# Mutating a nanobody against an acyl-CoA thioesterase

The target was an acyl-CoA thioesterase from a Syntrophomonadaceae bacterium.

Target sequence: MNMIEGYHFCHSIRIRYTEIDGQMIVLNSNYLNYIVVTNCEFFRQLGIDVTNFEKAQFDIALVASNLEFKEPGFFDDLIQVNLKIGEIGNKSYKAEYAMVRETTGELLFTAKNVYVCFNPILKKSTPIPDYVRKKFQALQNT

Starting nanobody, numbered sequentially along the chain: QVQLQESGGGLVQAGGSLRLSCAASGNDISSYVVGWYRQAPGKEREFVAAIINEDNINYADSVKGRFTISRDNAKNTVYLQMNSLKPEDTAVYYCASGNKKYWGQGTQVTVSS

Computed backbone of the complex, before any changes:
């Protein structure tokens, strides 16, 4: 399965039985969980230690989302979560997601998220660390 | 499953315009990410543009500002409007699903000097 053109990262997730609602489709809120899982794998691939804030000096808070629910997802589907980094601000950045069913290519979900860099100890927003900014910018130049 | 069919190719002078169509059958075009690709003789197939939805469109740098991708759900068709055409745009143009599983057969675009 090839990543959608124009995206920077993708991750495959198997939809689990416990993620299905009473209509036998993915409960809408679980798409946000798939984003979180994908973000963690994305940061890991970039060499950002998501498990150790002291080392990474990088954490994020989601402050805004625009979501669209397209075709339904079903139990046991493999979905490809595509991620791209959009506008990079001083303390914030935008990320866009598109999720497709791997077997059929159908679009299930899109999101446009705004993240703010955040120090969870001080509980304050912070500028994007230079090393993270450079990693994001490098993706945008490919 | 979806079947894709390109049309609208042809011969055009440099600076001219063409609109390519990618008509879908067997399923709704709106259920898919749709992309345009092109392949010039002796070269690898390259990405041109993709529409995820009306607010989420990607272009290759070489066509940005000159080409516009759009979708008409009522006609089950994705379009590629190509303006300010250059001889280097000469290629067979293909539409494909975003996962590159479903492809059309291609339509020839030739841009003369």
């Amino acid at each position: 399965m090839n990543m959608i053109e124009g995206y920077h990262f993708c991750h495959s997730i198997r939809i689990r039985y416990t993620e299905i609602d009473g209509q036998m489709i993915v409960l809408n809120s679980n798409y946000l969980n798939y984003i979180v899982v994908t973000n963690c794998e994305f940061f890991r691939q970039l060499g950002i230690d998501v498990t150790n804030f002291e080392k990474a000096q990088f954490d994020i808070a989601l402050v805004a989302s625009n979501l669209e629910f397209k075709e339904p997802g079903f139990f046991d589907d493999l979905i490809q979560v595509n991620l791209k980094i959009g506008e990079i601000g001083n303390k914030s950045y935008k990320a866009e997601y598109a999720m497709v069913r791997e077997t059929t290519g159908e679009l299930l979900f899109t999101a446009k998220n705004v993240y703010v860099c955040f120090n969870p100890i001080l509980k304050k927003s912070t500028p994007i660390p230079d090393y993270v900014r450079k990693k994001f910018q490098a993706l945008q130049n490919t | 499953q979806v079947q894709l069919q390109e049309s609208g190719g042809g011969l055009v002078q440099a600076g001219g315009s063409l609109r390519l169509s990618c008509a879908a059958s067997g399923n709704d075009i709106s259920s898919y990410v749709v992309g345009w690709y092109r392949q010039a003789p002796g070269k690898e197939r390259e990405f041109v543009a993709a529409i995820i939805n009306e607010d989420n469109i990607n272009y290759a740098d070489s066509v940005k500002g000159r080409f516009t991708i759009s979708r008409d759900n009522a006609k089950n068709t994705v379009y590629l409007q190509m303006n300010s055409l250059k001889p280097e745009d000469t290629a067979v143009y293909y539409c494909a699903s975003g996962n590159k599983k479903y492809w059309g057969q291609g339509t020839q675009v030739t841009v003369s000097s």

All structures and changes in binding described here were predicted by computation, not measured.

## Design 1: Tyr102Thr

The Tyr102Thr variant's predicted affinity was about the same as that of the starting nanobody. In CDR3, tyrosine had only grazed the target's Thr104, and threonine made no lasting contact, so the ring apparently contributed little. The starting sequence remained the running best.

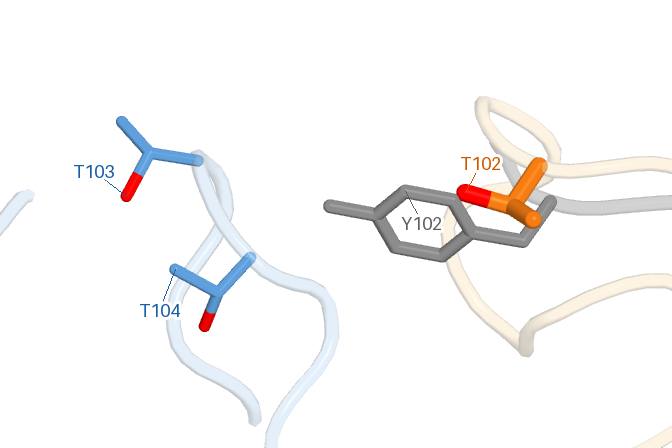
Tyr102Thr beside target Thr103 and Thr104, with the old side chain gray, the new one orange and target residues blue. These views use one predicted model apiece and draw its polar contacts as dashes; the discussion ignores those that don't recur across predictions.

## Design 2: Asn56Arg

What Asn56Arg did was sharply reduce predicted binding. The CDR2 asparagine had hydrogen-bonded to the target's Tyr7. The variant could not be placed on the target reliably, so any explanation is tentative, but a long, charged side chain may have suited this site poorly. Asn56 stayed.

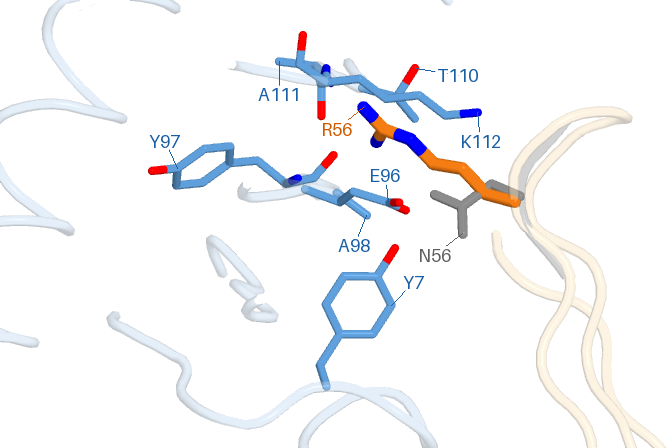
Asn56Arg, laid onto the earlier design's pose, near target Tyr7, Glu96, Thr110 and Lys112.

## Design 3: Tyr32Phe

Tighter binding was computed for Tyr32Phe. Both rings packed from CDR1 against the target's Gly105 and Glu106, which suggested that the hydroxyl was dispensable and perhaps costly to strip of water. In CDR3, Asn99 also moved from target Gly105 to Ile4 and the Asn2 backbone. This design became the running best.

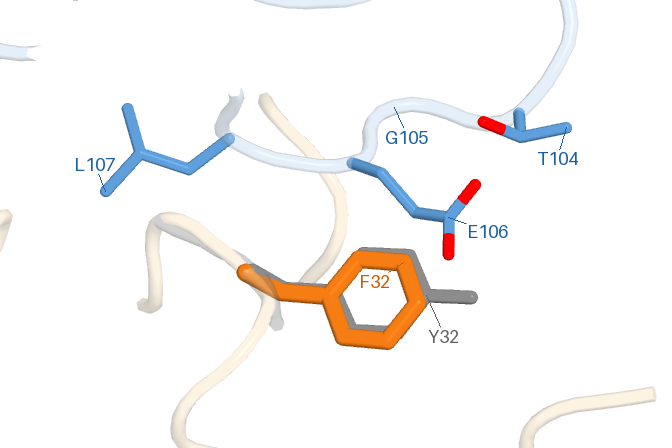
Tyr32Phe against the target loop from Thr104 to Leu107.

## Design 4: Gly98Ile

The Gly98Ile variant's modelled affinity was far below that of the running best. The CDR3 glycine had lain lightly against target Gly105. Isoleucine reached target Ile4, but the nanobody's Val33 lost its own contact there, and Asn53 and Asn99 lost hydrogen bonds. The added bulk probably displaced its neighbors, and glycine was retained.

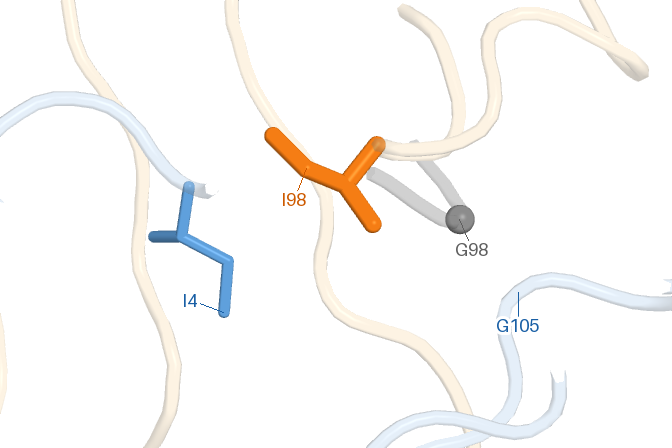
Gly98Ile with target Ile4 and Gly105.

## Design 5: Asn99His

Asn99His reduced predicted binding. Histidine preserved asparagine's hydrogen bond to the target's Asn2 backbone and packed more widely, along Asn2, Met3 and Ile4. However, the bond to target Gln80 disappeared, as did one from the nanobody's Tyr102 to the Thr104 backbone. The larger ring may have unsettled CDR3, and it was not kept.

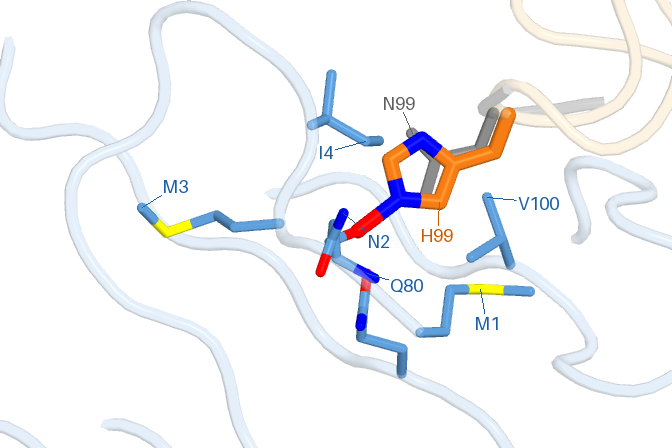
Asn99His near target Met1 to Ile4, Gln80 and Val100.

## Design 6: Ser31Thr, Phe32Val and Asn99Ser

Much weaker binding was computed for Ser31Thr, Phe32Val and Asn99Ser together. Thr31 hydrogen-bonded to target Glu106 instead of Glu71, Val32 touched Gly105 but no longer Glu106, and Ser99 left the target's N-terminus for Glu102. The nanobody's Asn53 also lost its bonds to Glu68 and Thr110. The interface had rearranged, but no single mutation could be blamed. None was carried forward.

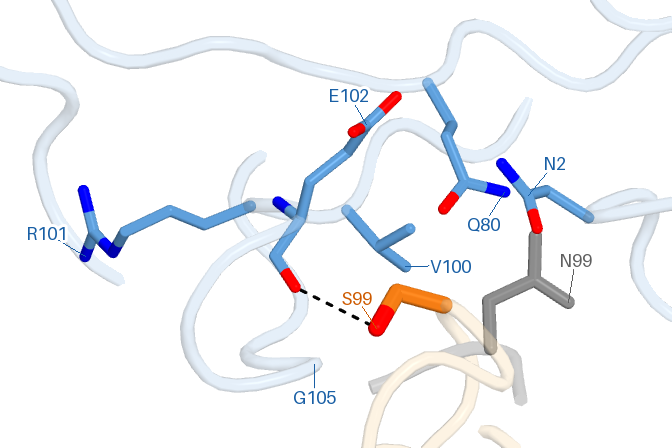
Asn99Ser, with the old binder laid onto the new pose, near target Asn2, Gln80, Glu102 and Gly105.

## Design 7: Asn56Met

The Asn56Met variant's predicted affinity exceeded that of the running best. Methionine gave up the hydrogen bond to target Tyr7 and lay across Glu96, Thr110 and Lys112, while the nanobody's Asp55 gained packing against Lys112. Even charged residues have nonpolar stems, and a flexible, uncharged side chain plausibly fitted against them. This design became the running best.

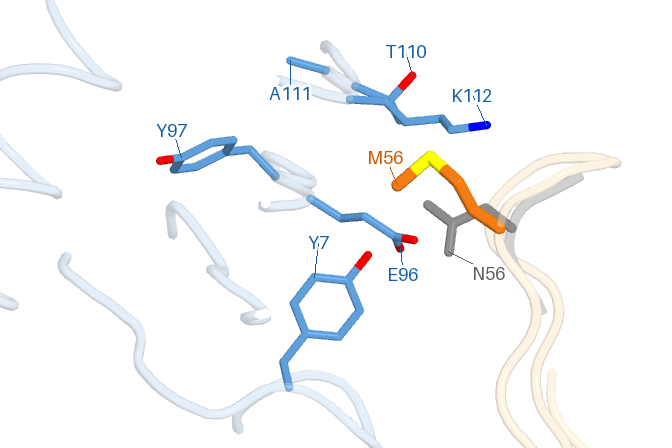
Asn56Met among target Tyr7, Glu96, Thr110 and Lys112.

## Design 8: Lys100Arg

The effect of Lys100Arg was to lower predicted binding. Arginine maintained the salt bridge from CDR3 to target Glu5, added packing on Asn2 and Glu5, and hydrogen-bonded to the Met3 backbone. Yet the neighboring Asn99 lost its hold on target Ile4 and the Asn2 backbone, so the broader side chain may have gained contacts at its neighbor's expense. Lysine stayed.

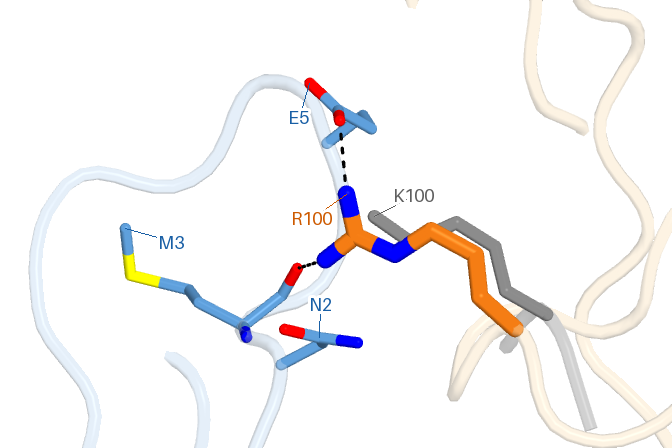
Lys100Arg with target Asn2, Met3 and Glu5.

## Design 9: Ser31Lys, Ile52Val and Asp55Ser

Tighter binding was computed for the combination of Ser31Lys, Ile52Val and Asp55Ser. In CDR1, Lys31 replaced a hydrogen bond to target Glu71 with a salt bridge and preserved the backbone pairing with Leu107. In CDR2, Val52 still packed on target Tyr7 and Leu107 but no longer reached Ile4, while Ser55 gave up a salt bridge with Lys112.

Both charge changes made the nanobody more positive, which may have suited this glutamate-rich surface, although their separate effects were unknown. All three mutations entered the running best.

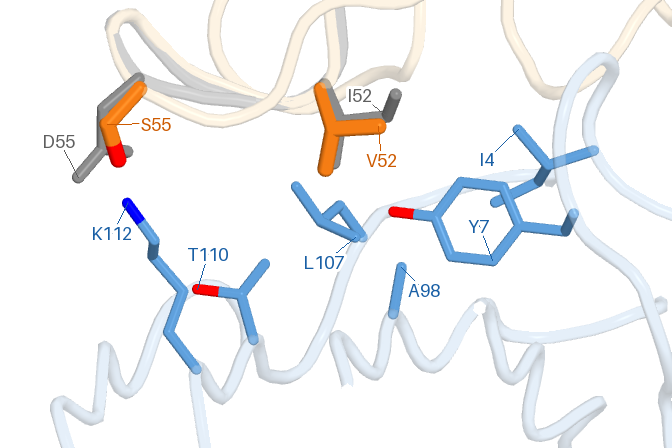
Ile52Val and Asp55Ser with target Ile4, Tyr7, Leu107 and Lys112.

## Design 10: Asn99Asp

The Asn99Asp variant's expected affinity was lower than that of the running best. Aspartate lost the hydrogen bonds to target Gln80 and the Asn2 backbone, resting instead on Met1 and Gly105. The nanobody's Lys101 and Tyr102 also let go of Thr104. Because aspartate matches asparagine in size, its negative charge was a likely cause. Asn99 was retained.

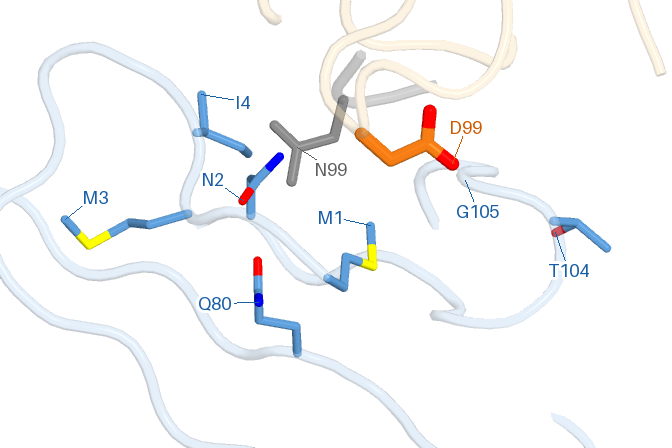
Asn99Asp near target Met1 to Ile4, Gln80 and Gly105.

## Design 11: Asn53Tyr

What Asn53Tyr did was greatly weaken predicted binding. The CDR2 asparagine had linked target Glu68 and Thr110 through hydrogen bonds. Tyrosine kept the bond to Glu68 and packed on Glu68 and Lys70, but lost Thr110. A compact amide seemed to fit this polar site better than a ring, and the mutation was dropped.

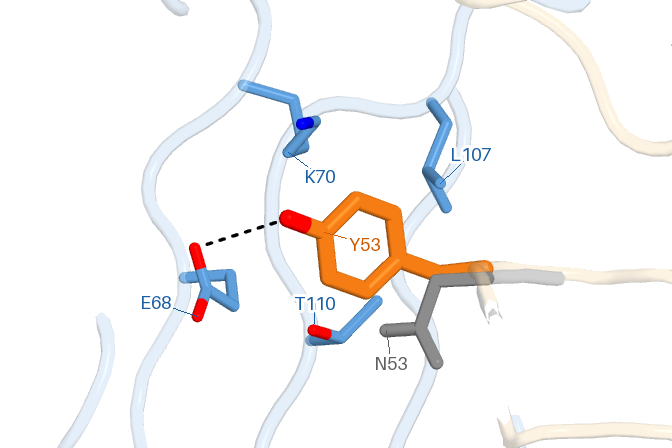
Asn53Tyr among target Glu68, Lys70, Leu107 and Thr110.

## Design 12: Asn53Arg

Far weaker binding was computed for Asn53Arg. Although arginine might in principle have paired with target Glu68, it made no persistent contact, and the bonds to Glu68 and Thr110 were gone. Like tyrosine, it was probably too large to take asparagine's place. Asn53 stayed.

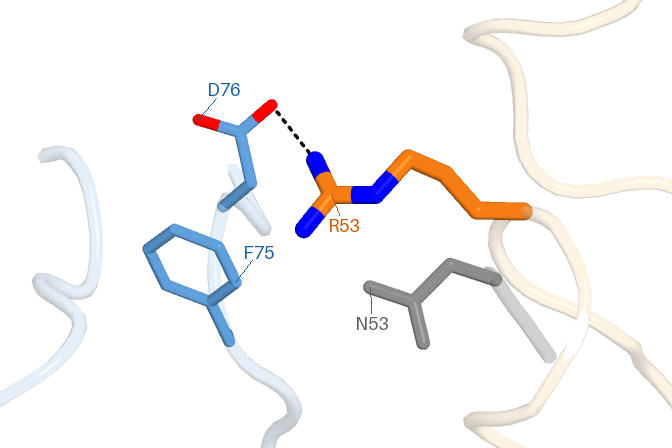
Asn53Arg, with the old binder laid onto the new pose, shown with target Phe75 and Asp76.

## Design 13: Ser30Asp

The Ser30Asp variant's predicted affinity roughly matched that of the running best. The CDR1 serine had only brushed target Lys70. Aspartate gained a backbone hydrogen bond with that residue but no salt bridge, suggesting that its charge added little at the interface's edge. It was not adopted.

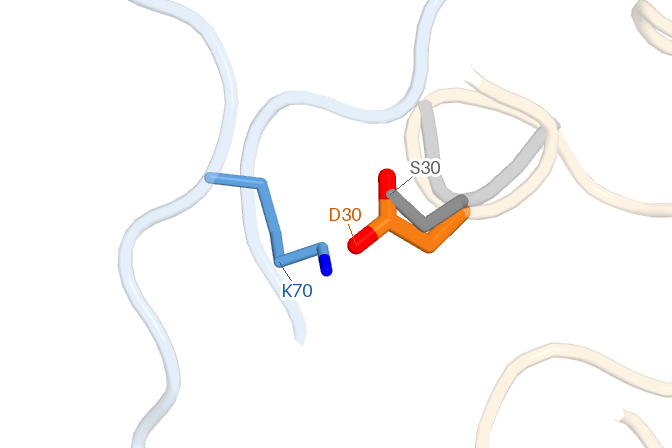
Ser30Asp beside target Lys70.

## Design 14: Met56Tyr

Met56Tyr cut predicted binding substantially. Tyrosine covered the same target residues as methionine, added Ala111, and hydrogen-bonded to the backbone of Ala111 and Lys112, although the nanobody's Tyr102 lost its bond to Thr104. These contacts did not readily explain so large a loss, but the rigid ring may have fitted only with strain. Methionine was retained.

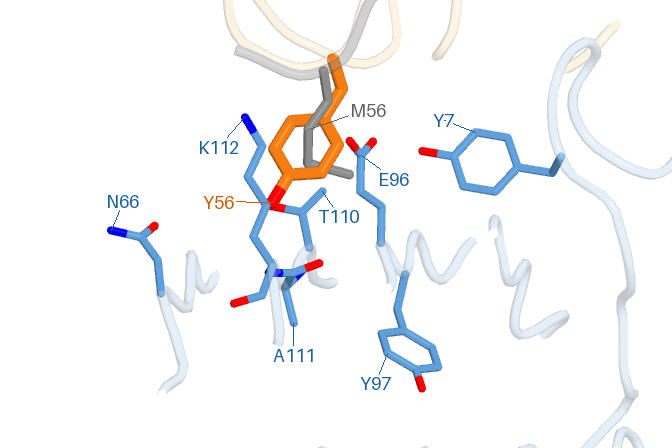
Met56Tyr near target Glu96, Thr110, Ala111 and Lys112.

## Design 15: Phe32Tyr, Met56Phe and Asn58Ser

Much weaker binding was computed for Phe32Tyr, Met56Phe and Asn58Ser together. Tyr32 and Phe56 touched the same target residues as their predecessors. In CDR2, the shorter Ser58 lost asparagine's hydrogen bonds to target Lys84 and the Glu5 backbone, along with close packing on Gly6.

That loss was a plausible cause, but the design also reversed an earlier favorable mutation and again put a ring at position 56. The effects could not be separated, and none of the mutations was kept.

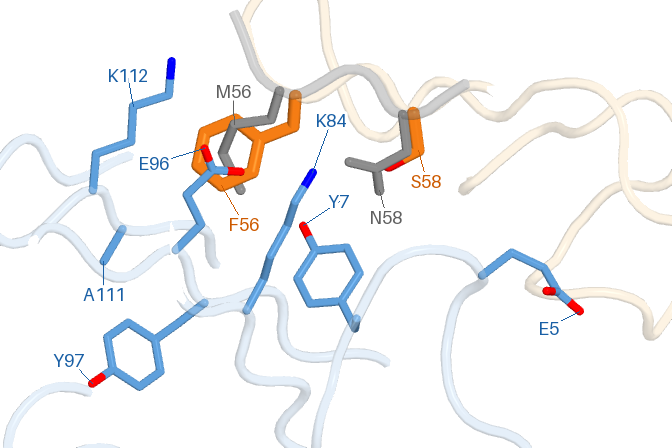
Met56Phe and Asn58Ser with target Glu5, Lys84, Glu96 and Lys112.

## Design 16: Asn99Ser

With Asn99Ser alone, modelled affinity was about the same as that of the running best. Serine gave up the hydrogen bonds to target Asn2 and Gln80 and simply packed on Met1. Those bonds therefore appeared dispensable, which pointed to bulk and charge as the problems with histidine and aspartate. The running best was unchanged.

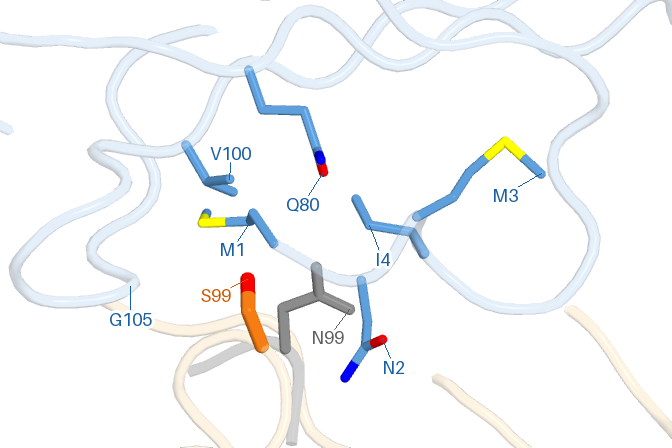
Asn99Ser near target Met1 to Ile4, Gln80 and Gly105.

## The final design

The best design overall was Design 9, which carried Ser31Lys, Tyr32Phe, Ile52Val, Asp55Ser and Asn56Met. It was predicted to bind far better than the starting nanobody, and its interface was modelled with confidence.

Final sequence: QVQLQESGGGLVQAGGSLRLSCAASGNDISKFVVGWYRQAPGKEREFVAAIVNESMINYADSVKGRFTISRDNAKNTVYLQMNSLKPEDTAVYYCASGNKKYWGQGTQVTVSS

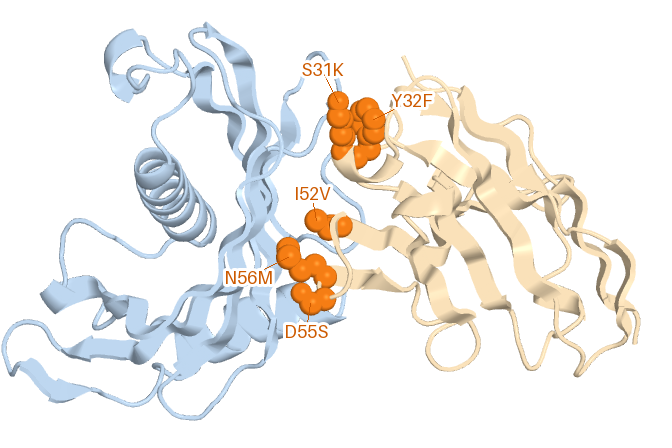
The final complex, with the target pale blue, the nanobody pale orange and side chains that differ from the start as orange spheres.

## What this target wants from a binder

Along the target's strands, the predictions favored a compact polar residue, Asn53, between Glu68 and Thr110, and a flexible, uncharged one, Met56, across Glu96, Thr110 and Lys112. Tyrosine or arginine at either position was strongly disfavored. The nanobody's Asn58 bonded to target Glu5 and Lys84, although it was never tested alone.

Over the target's loops, the predictions favored phenylalanine over tyrosine at position 32, against Gly105 and Glu106, and lysine over arginine at position 100, facing Glu5. Lys31, paired with target Glu71, was favored only as part of a group with Val52 and Ser55. The nanobody's Val33, Tyr37 and Phe47, never varied, supplied packing on target Ile4 and Glu5.

In CDR3, the predictions favored glycine over a bulky residue at position 98 and a small, neutral polar residue at 99. Throughout, extra contacts alone were a poor guide: larger side chains often touched more of the target while predicted binding fell.